# Reshaping a minibinder against a bacterial DNA methyltransferase

The target was a bacterial methylated-DNA--protein-cysteine methyltransferase, a protein that repairs alkylated guanine in DNA.

Target sequence: MFVVESPIGPLGVAVEGDVVVGVRFGAAPGPAAEHPAAAQLTAYFAGESTAFTVPVRMRGGSDFERAVWTEIAKIPYGEMMTYGAIATALGDPGAARAVGTACNHNPVPVIVPCHRVVGAGGRMVGFGGGLERKRRLLELEARVALTRAWS

Starting binder, 80 residues in three helices: SHSVPEFMREIEKLVREVEELIAEGAGENREAIAEKLSRIEKLLNELERFVKANGFDTPQTMELLEKYRQKLQELRRRAQ

The two are predicted to dock like this:
Amino acid sequence: MFVVESPIGPLGVAVEGDVVVGVRFGAAPGPAAEHPAAAQLTAYFAGESTAFTVPVRMRGGSDFERAVWTEIAKIPYGEMMTYGAIATALGDPGAARAVGTACNHNPVPVIVPCHRVVGAGGRMVGFGGGLERKRRLLELEARVALTRAWS
Amino acid sequence: SHSVPEFMREIEKLVREVEELIAEGAGENREAIAEKLSRIEKLLNELERFVKANGFDTPQTMELLEKYRQKLQELRRRAQ
């Protein structure tokens, strides 16, 4: 595991070769790395990149949780979806609460963008890294979208 | 239903259309220009409400919105 500094605090990044297998918020001090994920996370938080191309392996999770994480990965930068919209996309429209639980169990937050899943009316209901980090991720993406349009 | 990228795509399209109409002849295109400028203003108001409702109204974000409002005022002056 290596550490990437960010505006939302230190991020612990777990890798197996080139593949990212975990991201943790509030990591203890630790080594930096030259891994491609470190460069991409740094560029993301600098507002210089809107996409991650590093390979990700989602470890664990039920079949339902994996399906949720797959749908989350499709949410474009600067966009948001509701828990209910995700549940409906999976063919289980009554499962919004279970979608929220799966979002909180996301082993690779930021890169797999569970912060882009919100409650009705944009309500920030939960996030494994805390609601302030979620708000800051969403604000960053909104601000970058505004900046890029202006340019 | 809207997102910041969607707002901006619509606004940029309208800005381009207004600039083209002004270049063709602002006086001859006065009504079309006025209609499009009104639509830009409505979208900027909606975007500002969206930004505030989601808690994205940082000083940096509000400064960017103000720059777009200044662009709208510039287009209005050029259309006169």

The site centered on the target's last helix, from R135 to T147, flanked by the G78 to M80 loop and a tail bearing A149 and W150. It offered a nonpolar stripe, including L138, A142, A145 and L146, bordered by charged side chains. All structures and binding effects described here came from structure prediction, and none was measured in a laboratory.

## Trial 1: E35->K

Binder E35, in helix 2, had no steady contact with the target. Predicted affinity was essentially unchanged by lysine, and the starting design remained the current lead. K35 found no partner either, so the charge reversal was probably too remote to matter.

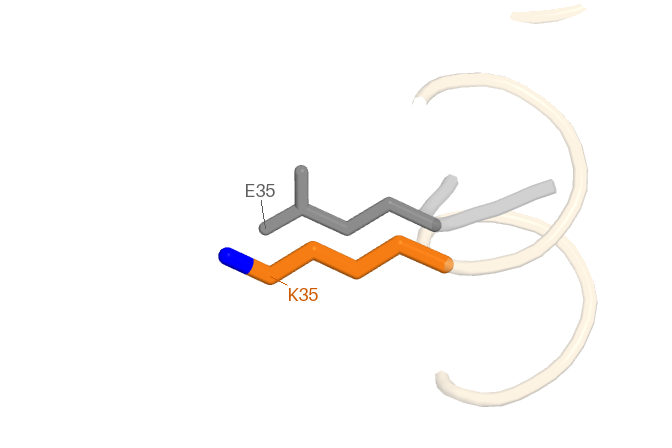
Binder E35->K, with the old side chain gray and the new one orange; target residues, blue in close-ups, are too distant to appear here. In every panel, a dashed line is a polar contact in that particular model; the text follows the consensus of the predictions, so the two can differ.

## Trial 2: S3->R + Q60->W

Binder S3, just before helix 1, hydrogen-bonded to target E79, while Q60 in helix 3 lay against target R143. The pair was strongly disfavored by the calculation. The binder could no longer be placed reliably. Either larger side chain might have crowded the interface, but their effects could not be separated.

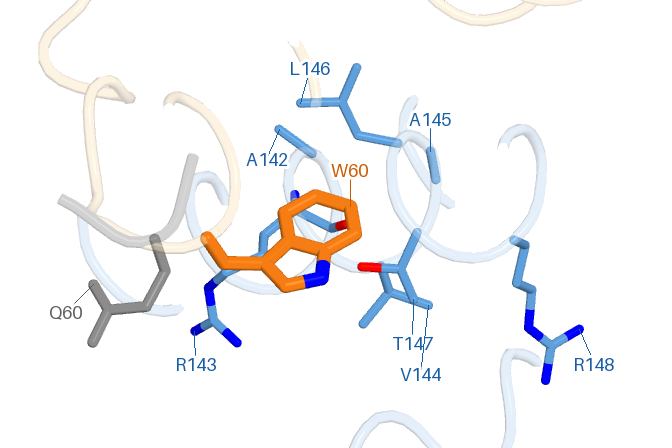
Binder Q60->W, overlaid on the earlier pose, near target R143, L146 and T147.

## Trial 3: V4->M + F56->K

Binder V4, in helix 1, sat against target A142, A145 and L146. F56, in the loop after binder helix 2, covered target M80, L138, E139 and A142. Predicted affinity decreased sharply, and no dependable binding arrangement emerged. Burying lysine's charge on a largely nonpolar patch was a plausible cause, although the longer methionine may also have fitted poorly.

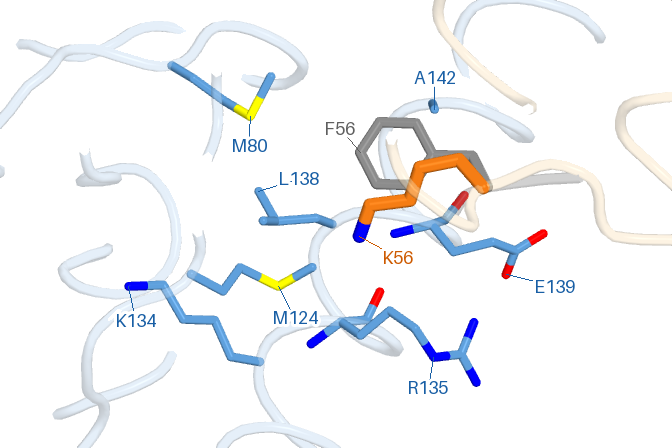
Binder F56->K, overlaid on the earlier pose, with target M80, L138, E139 and A142.

## Trial 4: T61->V

Binder T61, in helix 3, rested on target L146. Valine was favored by the calculation, and this variant became the current lead. V61 kept the L146 contact and also reached target R143. The substitution exchanged a hydroxyl for a methyl with little change in shape, which probably suited the leucine and the aliphatic stem of the arginine.

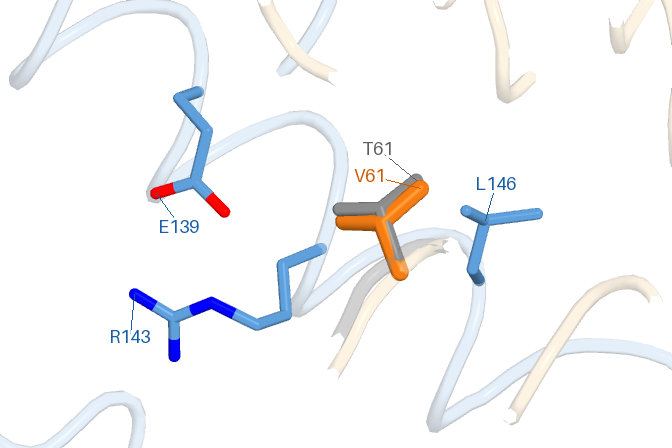
Binder T61->V beside target E139, R143 and L146.

## Trial 5: Y68->F

In the current lead, Y68 of helix 3 touched target L146, A149 and W150 and hydrogen-bonded to the backbone of L146 and A149. Predicted affinity stayed about level, and the substitution was not adopted. F68 still met A149 and W150 without those bonds, while binder K71 lost touch with W150. The hydroxyl apparently contributed little net benefit.

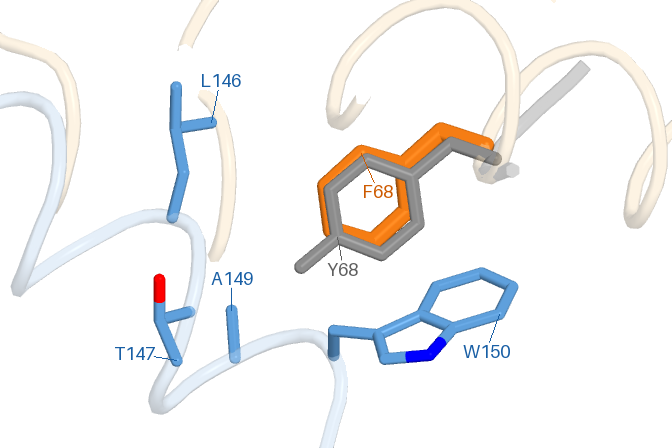
Binder Y68->F with target L146, A149 and W150.

## Trial 6: M8->L

Binder M8, in helix 1, lay across target L146 and A149. Leucine was heavily disfavored by the calculation. It touched the same residues, but hydrogen bonds disappeared elsewhere, from binder S3 to target E79 and from binder Y68 to the target A149 backbone. A branched side chain may have shifted the binder where flexible methionine had let it settle.

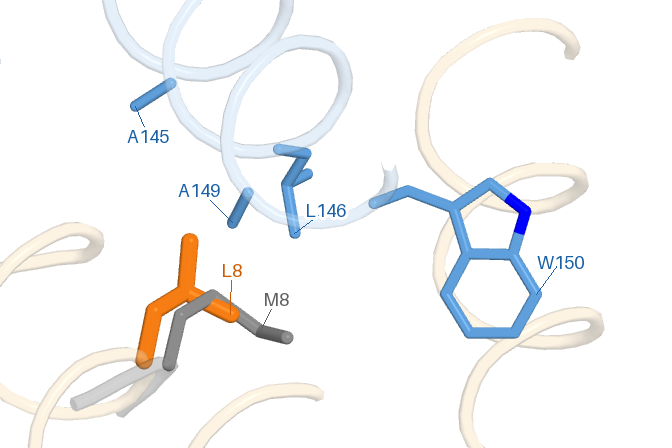
Binder M8->L facing target A145, L146, A149 and W150.

## Trial 7: T58->Y

Binder T58, in the loop before helix 3, sat against target E139 and hydrogen-bonded to it. Predicted affinity decreased greatly, leaving the binder's position uncertain. Tyrosine also offered a hydroxyl, but at the end of a bulky ring, probably too far out to replace threonine's short link to the carboxylate.

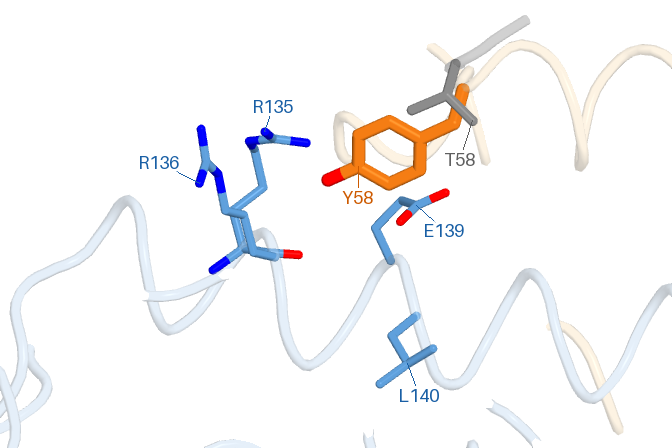
Binder T58->Y, overlaid on the earlier pose, near target R135, R136, E139 and L140.

## Trial 8: P5->Y + R9->N

In binder helix 1, P5 contacted target G78, E79 and A145, and R9 formed a salt bridge with E79. The combination was strongly disfavored by the calculation and gave no trustworthy model of the complex. Asparagine could not preserve the charge pairing, and tyrosine may have been too large for proline's place. Either could have accounted for the loss.

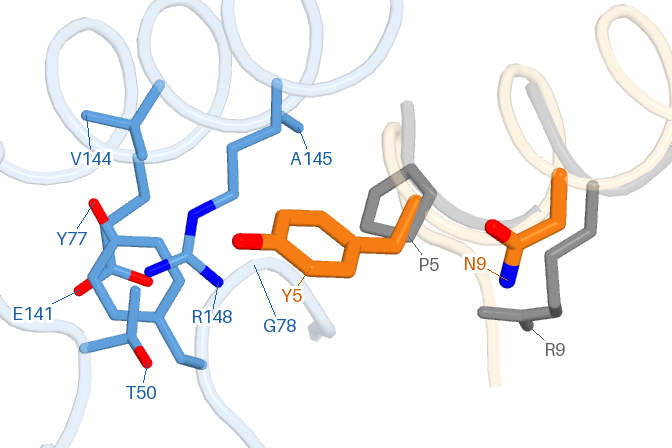
Binder P5->Y + R9->N with nearby target residues including Y77, G78 and A145.

## Trial 9: Y68->A + L72->V

Binder Y68 engaged target L146, A149 and W150 through its ring and hydroxyl, whereas L72, a turn farther along helix 3, only grazed W150. Predicted affinity decreased. A68 retained just the W150 contact, and V72 had no lasting one. Since removing the hydroxyl alone had been neutral, losing the ring was a reasonable explanation, though V72 could have contributed.

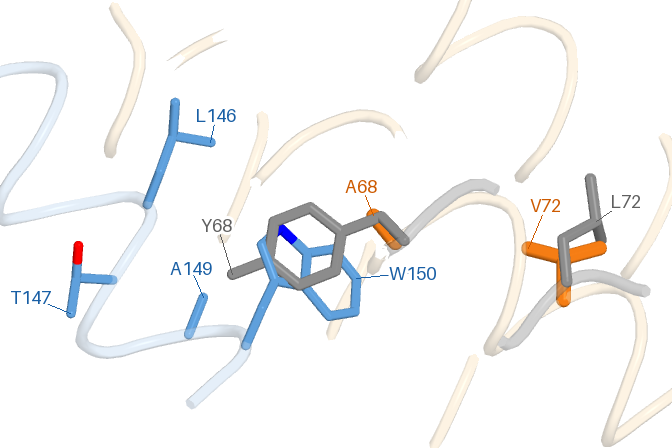
Binder Y68->A + L72->V opposite target L146, A149 and W150.

## Trial 10: L64->E

Binder L64, in helix 3, leaned on target L146. With glutamate, predicted affinity decreased steeply. E64 still reached L146, but binder V61 lost that contact and picked up target E139. Binder P5 and R9 both let go of target E79, although Y68 gained a hydrogen bond to target W150. A carboxylate against the nonpolar stripe probably unsettled the wider interface.

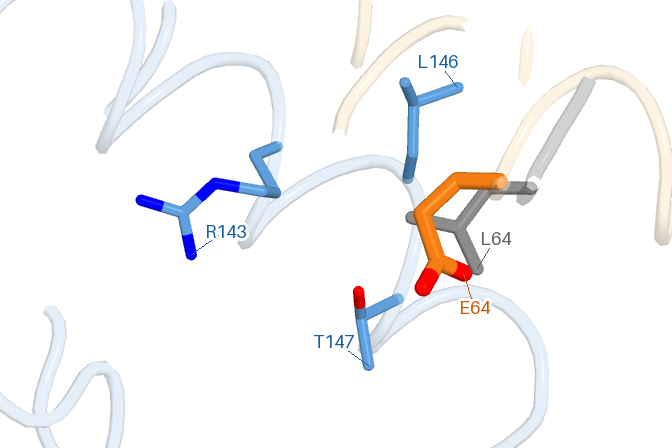
Binder L64->E next to target R143, L146 and T147.

## Trial 11: E12->Y + L72->M

Binder E12, in helix 1, touched target A149 and W150 and hydrogen-bonded to the W150 backbone, while L72 brushed the same tryptophan. The pair was disfavored by the calculation. Y12 scarcely reached A149, and M72 made no steady contact. Binder P5 also lost target E79, and Y68 lost its bond to the A149 backbone. A looser hold on the tail may have been responsible, but neither substitution was tested alone.

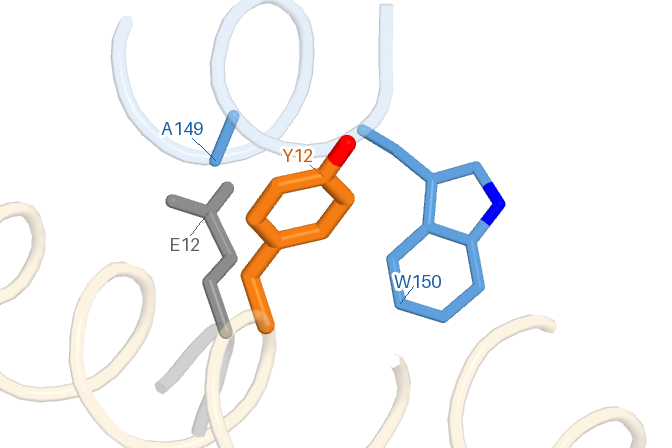
Binder E12->Y beside target A149 and W150.

## Trial 12: N54->R + Y68->F

Binder N54, at the end of helix 2, skimmed target G122, M124 and R135. Y68 still lay against target L146, A149 and W150, bonded to the backbone of the first two. Predicted affinity increased, and both substitutions entered the current lead. R54 hydrogen-bonded to the backbone of target G121, while F68 rested on A149 and W150. Because Y68->F alone had been neutral in the same background, the gain probably came from arginine's longer reach, alone or in concert with F68.

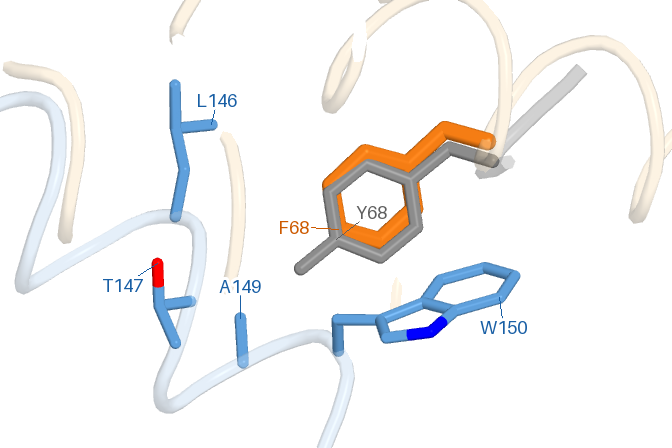
Binder Y68->F alongside target L146, T147, A149 and W150.

## Trial 13: F56->L

Binder F56 now covered target L138, E139 and A142. Leucine left predicted affinity about the same, so phenylalanine stayed. L56 kept L138 and E139 but missed A142, while binder R54 gained contacts with target M80 and G122. An aromatic ring seemed dispensable here, perhaps because leucine remained nonpolar and R54 made up some of the lost contact.

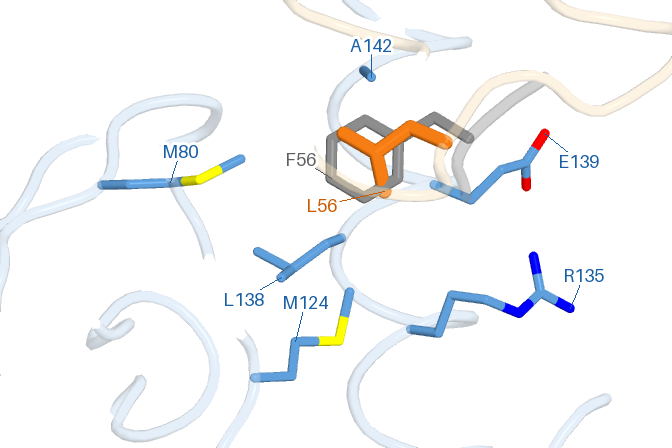
Binder F56->L with target M80, L138, E139 and A142.

## Trial 14: F50->L

Binder F50, in helix 2, pressed against target M80. This substitution was strongly disfavored by the calculation. L50 had no persistent target contact, suggesting that leucine was too short to replace a favorable pairing of aromatic ring and methionine sulfur. The exchange tolerated at position 56 thus did not transfer to position 50.

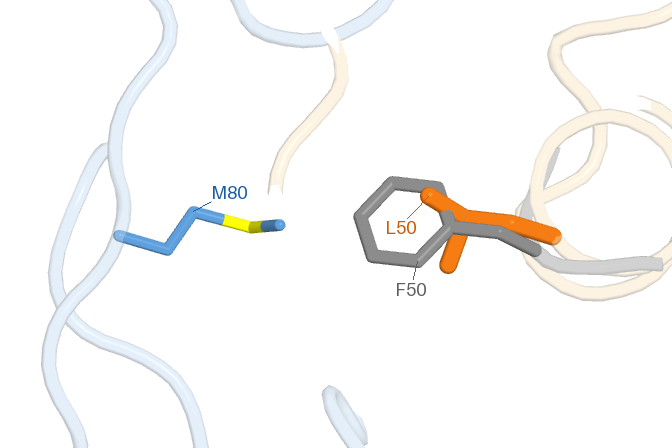
Binder F50->L and target M80.

## Trial 15: V61->I + F68->Y

In binder helix 3, V61 touched target R143 and L146, and F68 touched target A149 and W150. Predicted affinity decreased. I61 added contacts with target E139 and A142, while Y68 met W150 and hydrogen-bonded to the A149 backbone. These contacts did not readily explain the decline. The earlier indifference to the hydroxyl at 68 hinted at crowding by isoleucine, but that substitution was not isolated.

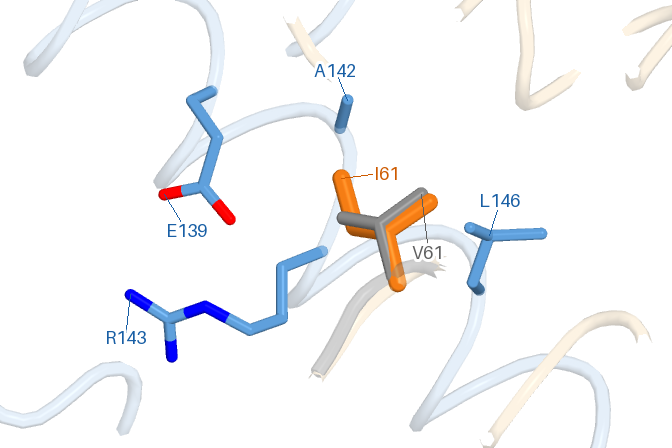
Binder V61->I among target E139, A142, R143 and L146.

## Trial 16: S3->Y

Binder S3 still sat against target E79 and hydrogen-bonded to it. Tyrosine was sharply disfavored by the calculation. Y3 touched target E79 and M80 and bonded to the M80 backbone, but the hydrogen bond to E79 was gone. The position appeared to need a small donor close to the carboxylate, which was also consistent with the variant containing R3.

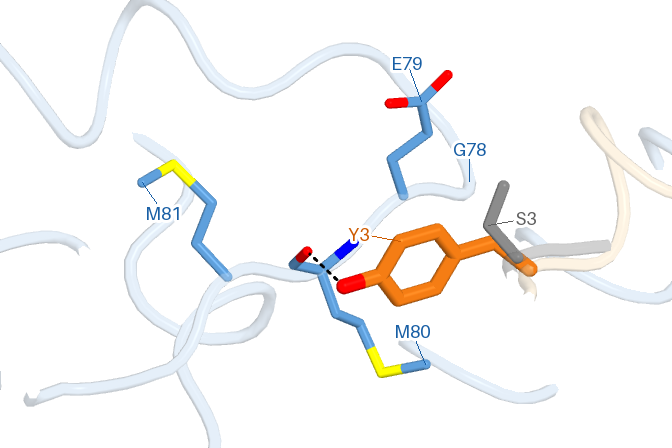
Binder S3->Y by target G78, E79, M80 and M81.

## Trial 17: V15->A

Binder V15, in helix 1, made no consistent contact with the target. Predicted affinity increased with alanine, which was carried forward. A15 now touched target W150, as did binder M8 and I11, and E12 regained its bond to the W150 backbone. In exchange, binder E12 lost target A149 and binder K67 lost W150. The smaller side chain probably made room for the indole to settle against helix 1.

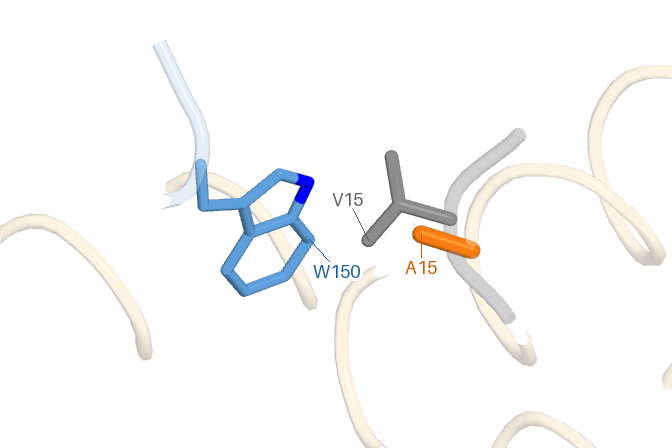
Binder V15->A next to target W150.

## The design with V15->A + N54->R + T61->V + Y68->F

The best design overall came from trial 17 and carried these four substitutions. Its predicted affinity had increased greatly over the start, and its interface was modelled with confidence.

Final sequence: SHSVPEFMREIEKLAREVEELIAEGAGENREAIAEKLSRIEKLLNELERFVKARGFDTPQVMELLEKFRQKLQELRRRAQ

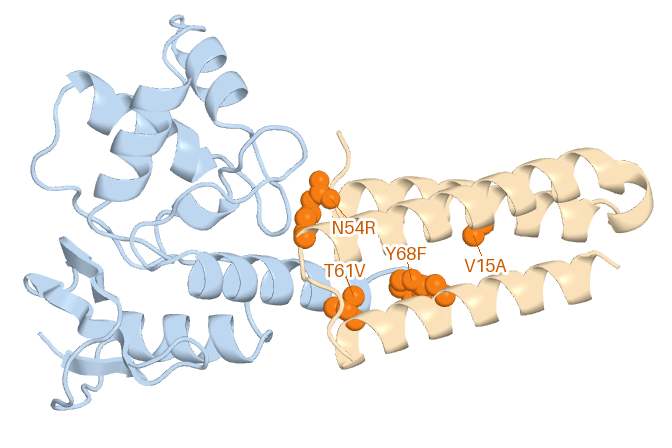
The whole final complex, with the target pale blue, the binder pale orange and side chains that differ from the start as orange spheres.

## What the predictions favored

Along the target's last helix, the predictions favored closely fitted nonpolar side chains. Binder V4, M8, V61, L64, L65 and F68 surrounded target L146, with methionine preferred to leucine at 8 and valine to threonine at 61. Either phenylalanine or leucine at binder position 56 served against target L138 and E139. Target W150 appeared best accommodated by a small residue at binder position 15 and an aromatic ring at 68, with I11, E12 and K71 alongside, while target M80 called for the ring of binder F50.

At the polar edges, the favored designs matched each hydrogen-bond donor to the distance it had to span. Short binder S3 and T58 met target E79 and E139, respectively, and long R54 reached the target G121 backbone. The predictions argued against bulky replacements at 3 or 58, a shorter side chain at 50 and a negative charge at 64. Less certainly, because they came in pairs, they also argued against lysine at 56, isoleucine at 61, alanine at 68 and disturbing P5, R9 or E12.